The target is a four helix bundle protein from Bacteroidota.

Target sequence: MHNFKELIVWQKTRILVKDIYLLTEIFPNEEKFGLSSQIKRAAVSIASNIAEGAGRGSDKDFIRFLDMANGSAFELETQLYLSFDLEFIEEEKLNKVLKQLSEIQKLIYGFKAKLISN

Starting minibinder sequence: MSRREREKRRAERRAVRDMKRAAKEYRETGDWNKAFKIGPALNKFKGQGFPSDALYDVAERLVKSLPGADSKYGKALLRFIRRQKRLSRKQ

All structures here, and all verdicts on whether a change strengthens, weakens or preserves binding, are computed rather than measured.

The first candidate makes two substitutions in the starting binder, p.Phe36Leu and p.Arg79Leu. Phe36, in helix 2, rests against target Leu35 and Leu82, while Arg79, in helix 4, lies against target Asp85 and hydrogen-bonds to its backbone. The candidate is far less likely to bind, by the model, and the starting design remains the parent. No reliable complex is predicted. Losing either the aromatic ring or the hydrogen bond could be responsible.

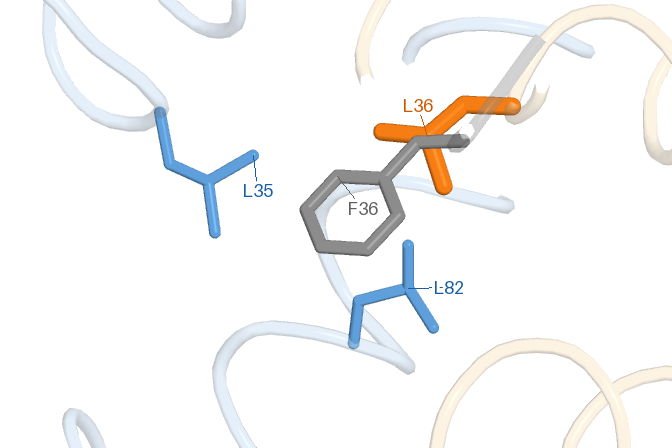
Binder p.Phe36Leu is shown beside target Leu35 and Leu82, with the old side chain gray, the new one orange and target residues blue. Dashes in these pictures mark polar contacts in a single prediction; the text follows the consensus of the predictions, so the two can differ.

The next candidate combines p.Arg79Phe and p.Gln84Tyr in helix 4, replacing the arginine that holds target Asp85 and a glutamine that only grazes target Tyr81. It scores far below the parent and cannot be placed on the target with confidence. Phenylalanine, like leucine, has no side-chain hydrogen-bond donor, which suggests that Arg79 matters, although neither candidate changes it alone.

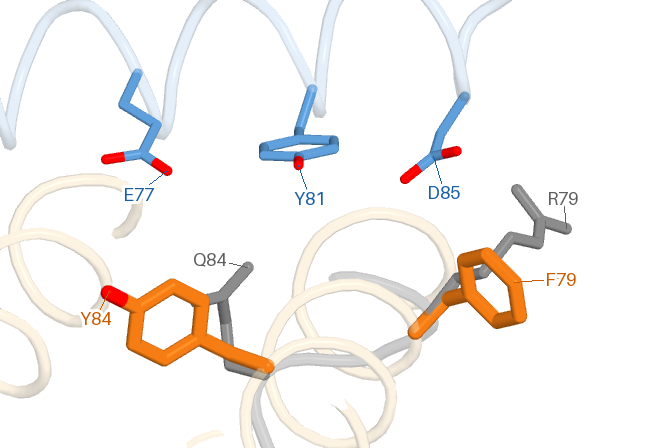
Binder p.Arg79Phe and p.Gln84Tyr appear with target Glu77, Tyr81 and Asp85.

Another pairing is p.Asn33Pro with p.Tyr73Ile. Asn33, in helix 2, touches target Gly34 and Gln38; Tyr73, in helix 4, hydrogen-bonds to target Glu31 and leans on target Leu86. Together the substitutions are predicted to be very harmful, leaving no dependable binding arrangement. Proline may disturb the local backbone, and isoleucine lacks tyrosine's hydroxyl, but their effects cannot be separated here.

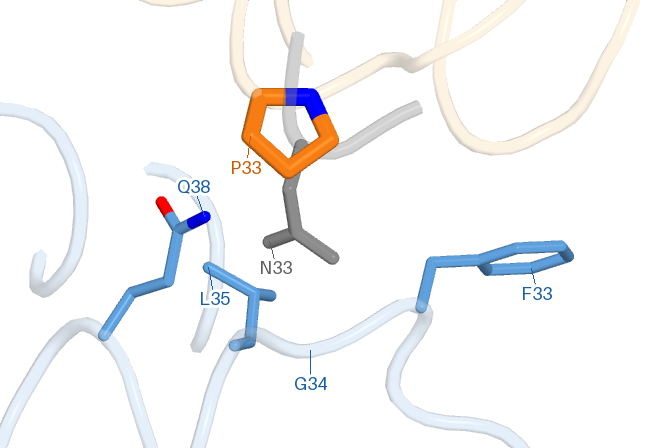
Binder p.Asn33Pro is drawn with target Phe33, Gly34, Leu35 and Gln38.

The substitution p.Ala69Pro falls in a binder loop, where the alanine has no lasting contact with the target. It is predicted to be harmless but brings no gain, so the parent is kept. Proline also stays clear of the target, and the loop presumably tolerates its rigidity. Binder Asn33 loses touch with target Gly34 at no apparent cost.

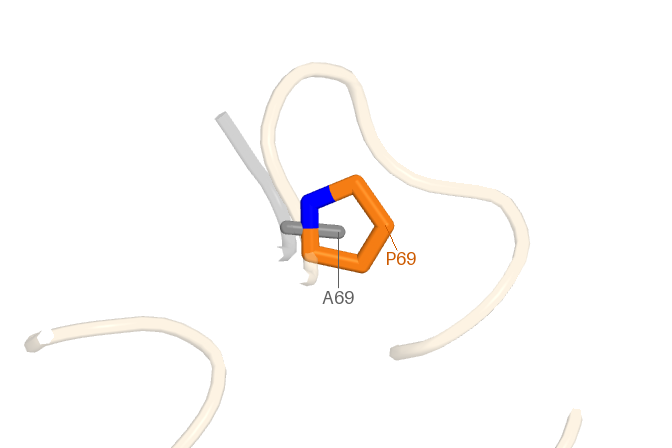
Binder p.Ala69Pro is shown with no target residue near enough to draw.

In helix 2, p.Asn43Leu replaces a polar residue lying against target Phe74. This candidate is more likely to bind, by the model, and becomes the parent. Leu43 keeps that contact and also reaches target Glu77, while binder Asn33 again parts from target Gly34. Leucine probably suits an aromatic neighbor better than an amide does, and it is also more favorable within a helix.

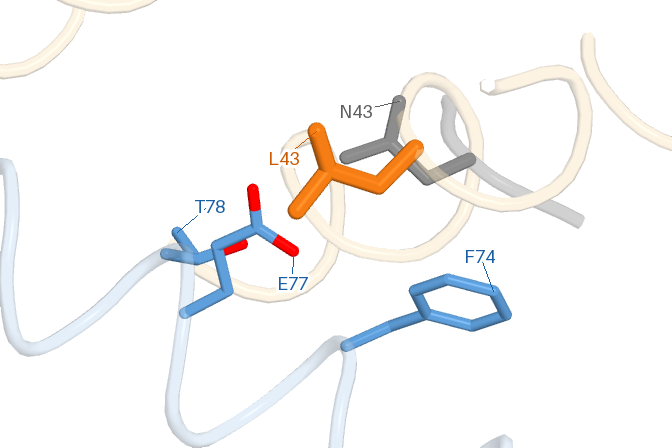
Binder p.Asn43Leu sits beside target Phe74, Glu77 and Thr78.

With Leu43 in place, p.Phe80Leu changes a helix 4 residue whose ring meets target Thr78 and Tyr81. The candidate scores below the parent. Leu80 still touches target Thr78 but trades Tyr81 for Leu82, and binder Arg79 exchanges its hydrogen bond to the backbone of target Asp85 for a salt bridge with that residue. The smaller aliphatic side chain seems unable to replace the contact between aromatic rings.

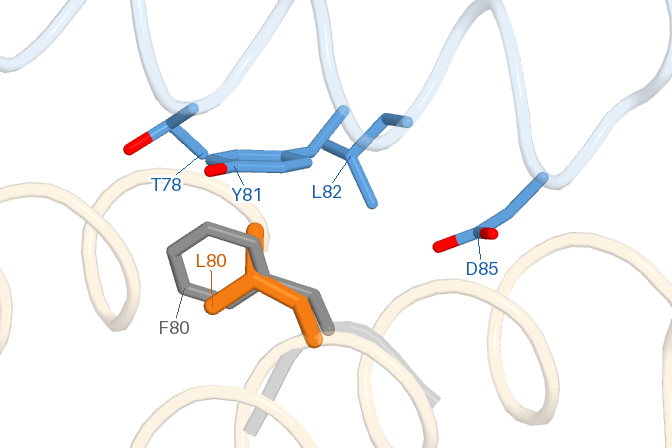
Target Thr78, Tyr81, Leu82 and Asp85 are drawn around binder p.Phe80Leu.

Two helix 2 substitutions come together in p.Leu43Glu and p.Lys46Gln. In the parent, Leu43 contacts target Phe74 and Glu77, and Lys46 forms a salt bridge with the same glutamate. The pair is predicted to be harmful. Glu43 retains both contacts and adds a hydrogen bond to target Thr78, but brings its negative charge close to target Glu77, while Gln46 makes no stable contact. Repulsion and lost attraction may together outweigh the new bond.

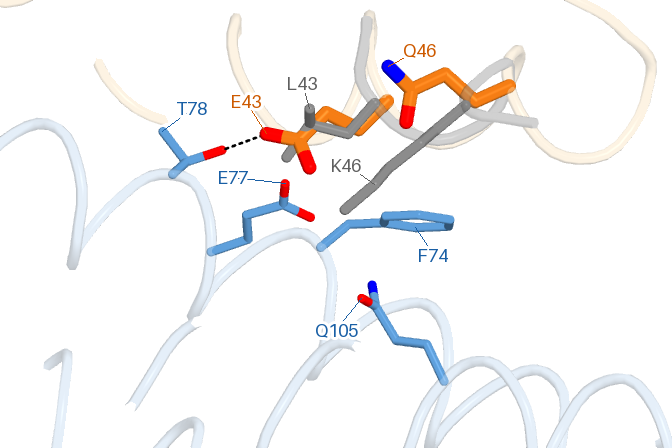
Binder p.Leu43Glu and p.Lys46Gln are shown with target Phe74, Glu77, Thr78 and Gln105.

The substitution p.Ala76Leu enlarges a helix 4 residue that sits against target Leu86. By the model, the candidate is much less likely to bind. Leu76 touches target Leu82, Asp85 and Leu86, and binder Arg79 gains a salt bridge with that aspartate. However, binder Phe36, Lys72 and Tyr73 lose their respective links to target Leu35, Leu86 and Glu31. The added bulk probably wedges the surfaces apart, gaining local contact at its neighbors' expense.

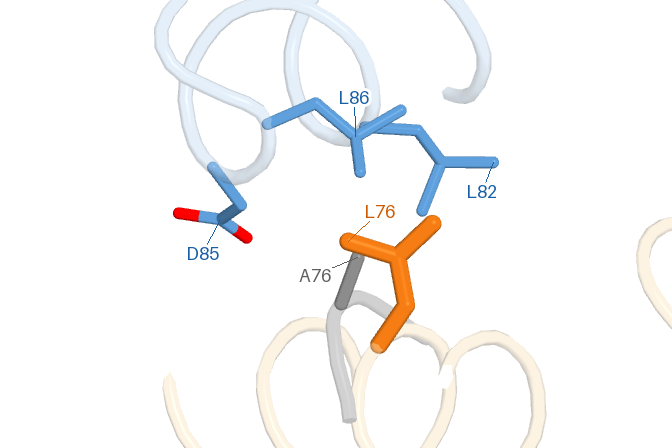
Binder p.Ala76Leu appears beside target Leu82, Asp85 and Leu86.

With p.Phe80His, a different ring replaces the phenylalanine facing target Thr78 and Tyr81. The result scores far below the parent. Histidine touches the same residues, so the contacts alone do not explain the drop. Its smaller, more polar ring may be costly to remove from water without a hydrogen-bond partner.

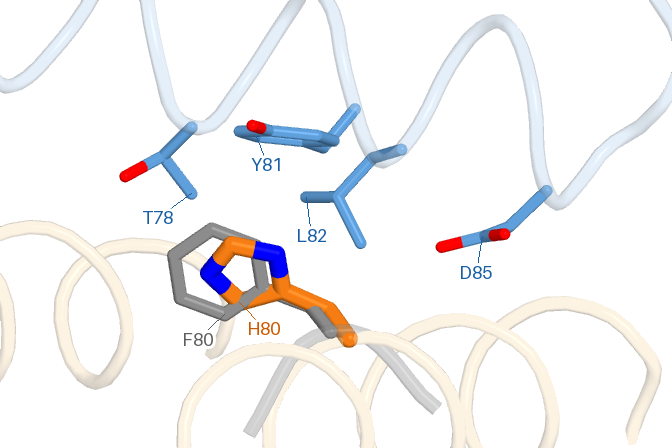
Binder p.Phe80His is drawn with target Thr78, Tyr81, Leu82 and Asp85.

In helix 2, p.Pro40Tyr replaces a proline nestled against target Phe74, Glu75 and Thr78. The substitution is predicted to be harmful. Tyr40 keeps the latter two partners but loses target Phe74. The compact proline ring apparently fits this surface better than a long aromatic side chain, even with an aromatic partner nearby.

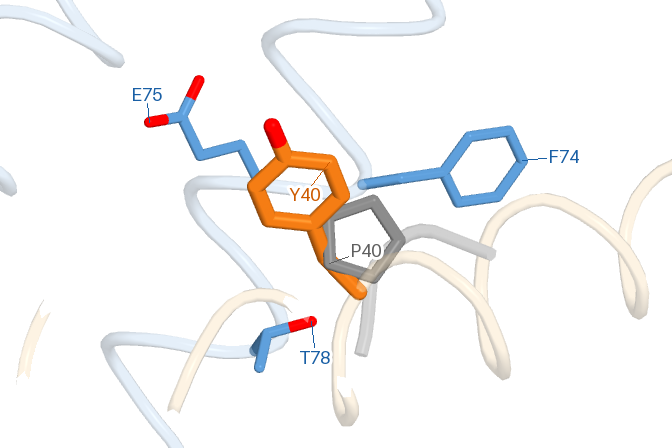
Target Phe74, Glu75 and Thr78 are shown alongside binder p.Pro40Tyr.

The substitutions p.Arg9Glu, in helix 1, and p.Lys90Glu, in helix 4, reverse two charges that have no persistent contact with the target. The candidate scores above the parent and takes its place, so both glutamates are carried forward with Leu43. Neither engages the target, and the salt bridge from binder Lys46 to target Glu77 disappears, so contacts do not account for the gain. Reducing the binder's large excess of positive charge may steady its fold, though neither substitution can be credited alone.

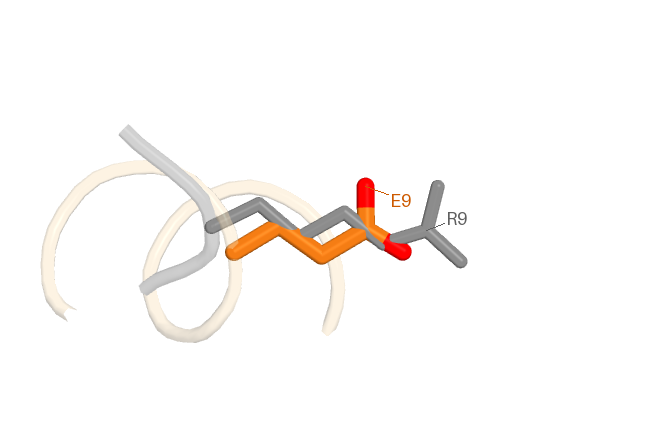
Binder p.Arg9Glu is shown with no target residue within drawing range.

On this new parent, p.Tyr73Ile is made alone, replacing the tyrosine that hydrogen-bonds to target Glu31 and rests on target Leu86. It is predicted to be very harmful. Ile73 loses the hydrogen bond and only brushes the leucine. Tyrosine appears to serve twice over, offering a ring to a nonpolar neighbor and a hydroxyl to a carboxylate. Its loss may also explain the earlier result with p.Asn33Pro.

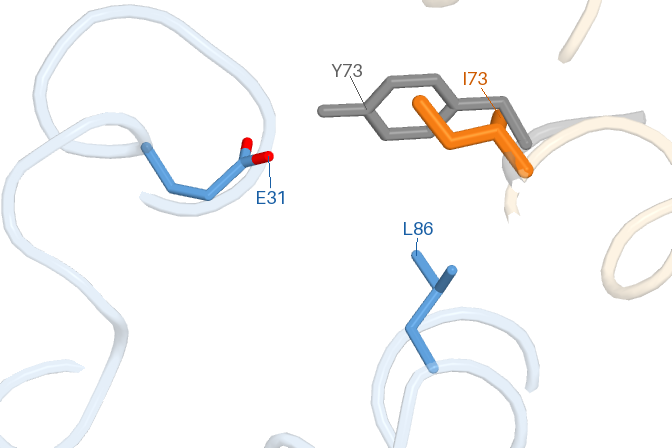
Binder p.Tyr73Ile appears with target Glu31 and Leu86.

The substitution p.Lys44Glu reverses the charge of a helix 2 residue that touches target Phe74. The candidate scores about level with the parent and is not retained. Glu44 preserves the contact, and binder Ala76 picks up one with target Asp85. The aromatic ring probably meets the hydrocarbon stem common to both side chains, leaving the terminal charge unimportant.

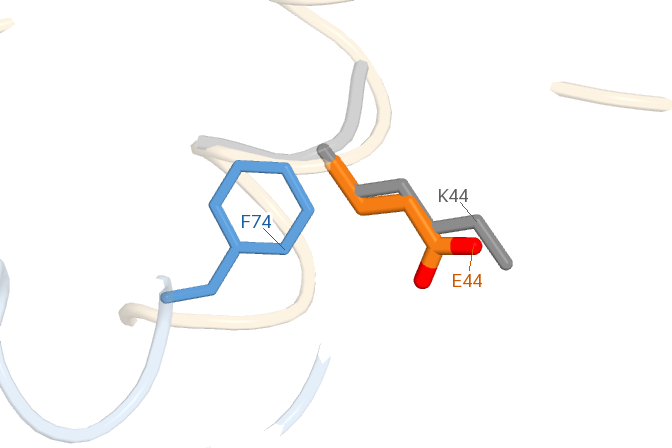
Binder p.Lys44Glu is drawn next to target Phe74.

Next, p.Phe36Tyr is paired with p.Lys72Pro. Phe36 lies against target Leu35 and Leu82, and Lys72, in helix 4, against target Leu86. This candidate is less likely to bind, by the model. Tyr36 keeps both of its leucine partners, whereas Pro72 scarcely reaches its own. The cost could come from a hydroxyl in nonpolar surroundings, from proline's short reach and constrained backbone, or from both.

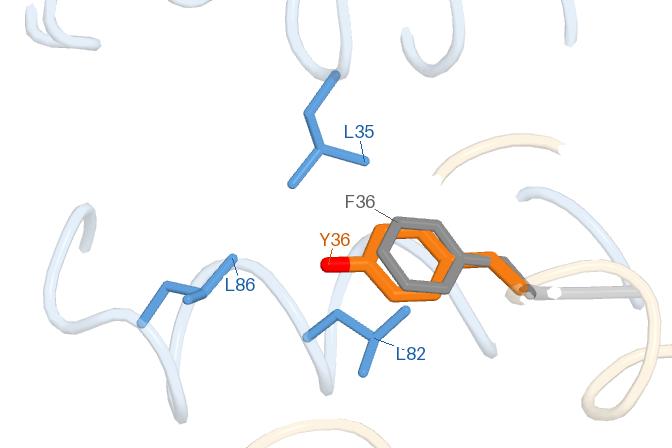
Target Leu35, Leu82 and Leu86 are shown around binder p.Phe36Tyr.

The substitution p.Phe80Lys puts a flexible, charged side chain where the ring contacts target Thr78 and Tyr81. It scores far below the parent, and no trustworthy complex emerges. Burying a charge here is probably expensive. Taken with leucine and histidine, lysine suggests that this position needs a side chain that is both aromatic and nonpolar.

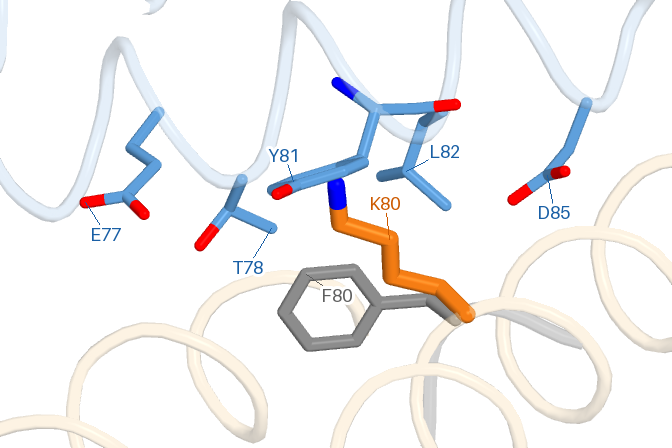
Binder p.Phe80Lys, laid onto the parent's pose, is shown with target Glu77, Thr78, Tyr81, Leu82 and Asp85.

In the binder's helix 4, p.Leu77Tyr changes a leucine that makes only glancing contact with target Leu82. The substitution is predicted to be strongly harmful. Yet Tyr77 now rests against that leucine, binder Lys46 regains its salt bridge to target Glu77, and binder Tyr73 and Ala76 add contacts with target Glu31 and Asp85, respectively. These gains do not explain the outcome; the larger, more polar residue may strain the binder's own packing.

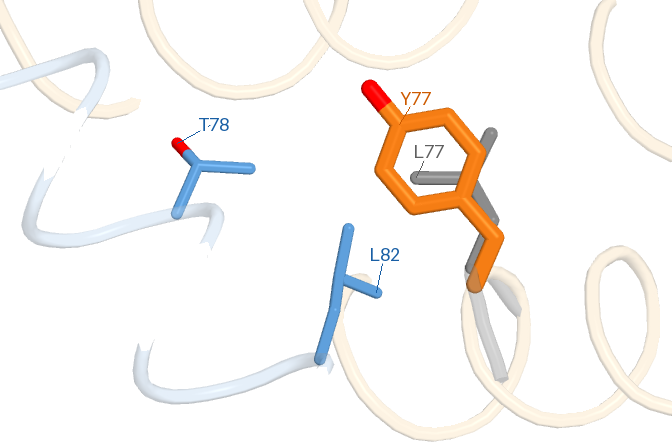
Binder p.Leu77Tyr appears beside target Thr78 and Leu82.

The pair p.Phe36Arg and p.Leu43Gln alters two helix 2 residues, the first touching target Leu35 and Leu82, the second target Phe74 and Glu77. By the model, binding is far less likely, and the binder finds no convincing position on the target. Charged and polar groups presumably suit this largely hydrophobic surface poorly, although the share of each substitution is unknown.

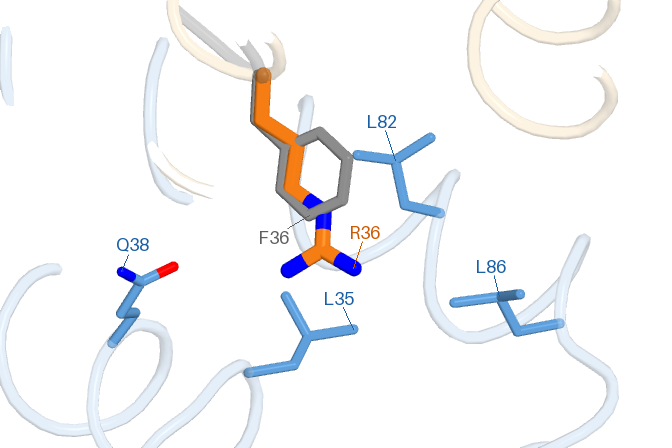
Binder p.Phe36Arg is drawn with target Leu35, Gln38, Leu82 and Leu86.

With p.Lys72Met, an uncharged chain of similar length replaces the lysine lying against target Leu86. The change is predicted to be harmless, with no clear benefit, and the parent stays. Met72 keeps that contact and extends to target Phe88, while binder Ala76 gains target Asp85. A long, flexible side chain seems sufficient here, with or without a charge.

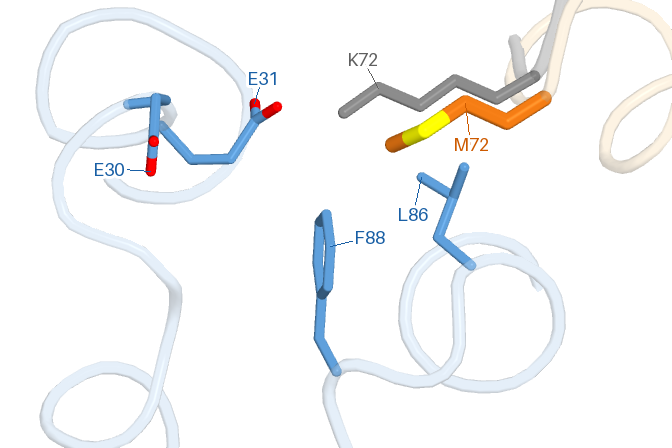
Binder p.Lys72Met is shown with target Glu30, Glu31, Leu86 and Phe88.

Another candidate combines p.Lys44Leu and p.Tyr73Met. Lys44 touches target Phe74, and Tyr73 contacts target Leu86 while hydrogen-bonding to target Glu31. The combination scores far below the parent. Both new residues keep the nonpolar contacts, but the hydrogen bond is gone. That loss is the likelier cause, given the results for p.Tyr73Ile and p.Lys44Glu, though a contribution from Leu44 cannot be excluded.

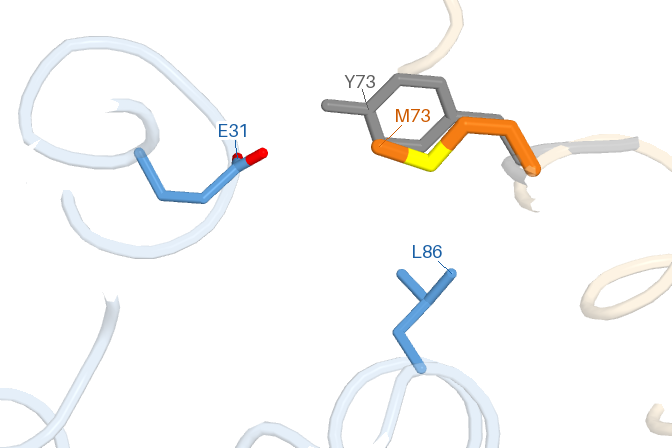
Target Glu31 and Leu86 are drawn beside binder p.Tyr73Met.

The best design overall carries p.Arg9Glu, p.Asn43Leu and p.Lys90Glu. It scores far above the starting design, and its interface is predicted with confidence.

Final binder sequence: MSRREREKERAERRAVRDMKRAAKEYRETGDWNKAFKIGPALLKFKGQGFPSDALYDVAERLVKSLPGADSKYGKALLRFIRRQKRLSREQ

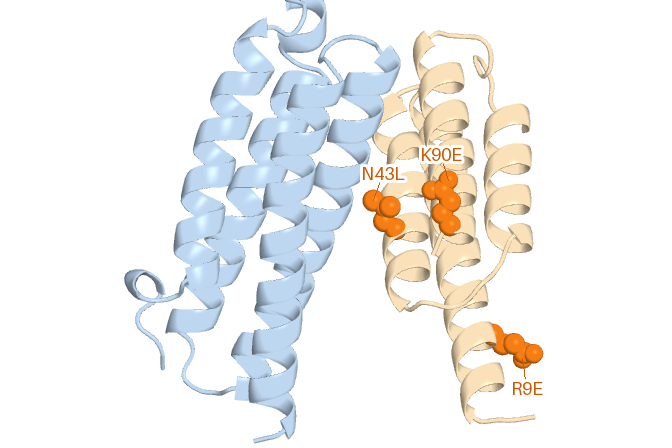
The whole final complex shows the target in pale blue and the binder in pale orange, with side chains that differ from the start as orange spheres.

The predictions favor a binder that covers the target's Leu35, Phe74, Tyr81, Leu82 and Leu86 with closely fitted nonpolar side chains from two helices. On binder helix 2, this means Phe36 against target Leu35 and Leu82, compact Pro40 against target Phe74, Glu75 and Thr78, and hydrophobic Leu43 against target Phe74 and Glu77. On helix 4, it means small Ala76 beside target Leu86 and the nonpolar ring of Phe80 against target Thr78 and Tyr81, with leucine preferred to tyrosine at binder position 77.

The favored polar links run from binder Tyr73 to target Glu31 and from binder Arg79 to the backbone of target Asp85, whose side chain also forms a salt bridge with binder Arg83. The evidence is firmest for Tyr73, since Arg79, like Phe36, is changed only in pairs, and Arg83 is untested. Binder positions 44 and 72 tolerate glutamate and methionine, respectively, and less positive charge away from the interface appears helpful.

The predictions argue against added bulk at binder positions 40, 76 and 77, polar or charged replacements for the hydrophobic anchors, loss of the tyrosine's hydrogen bond, and probably negative charge beside target Glu77. They favor side chains that match the shape and polarity of this surface over those that merely touch more of it.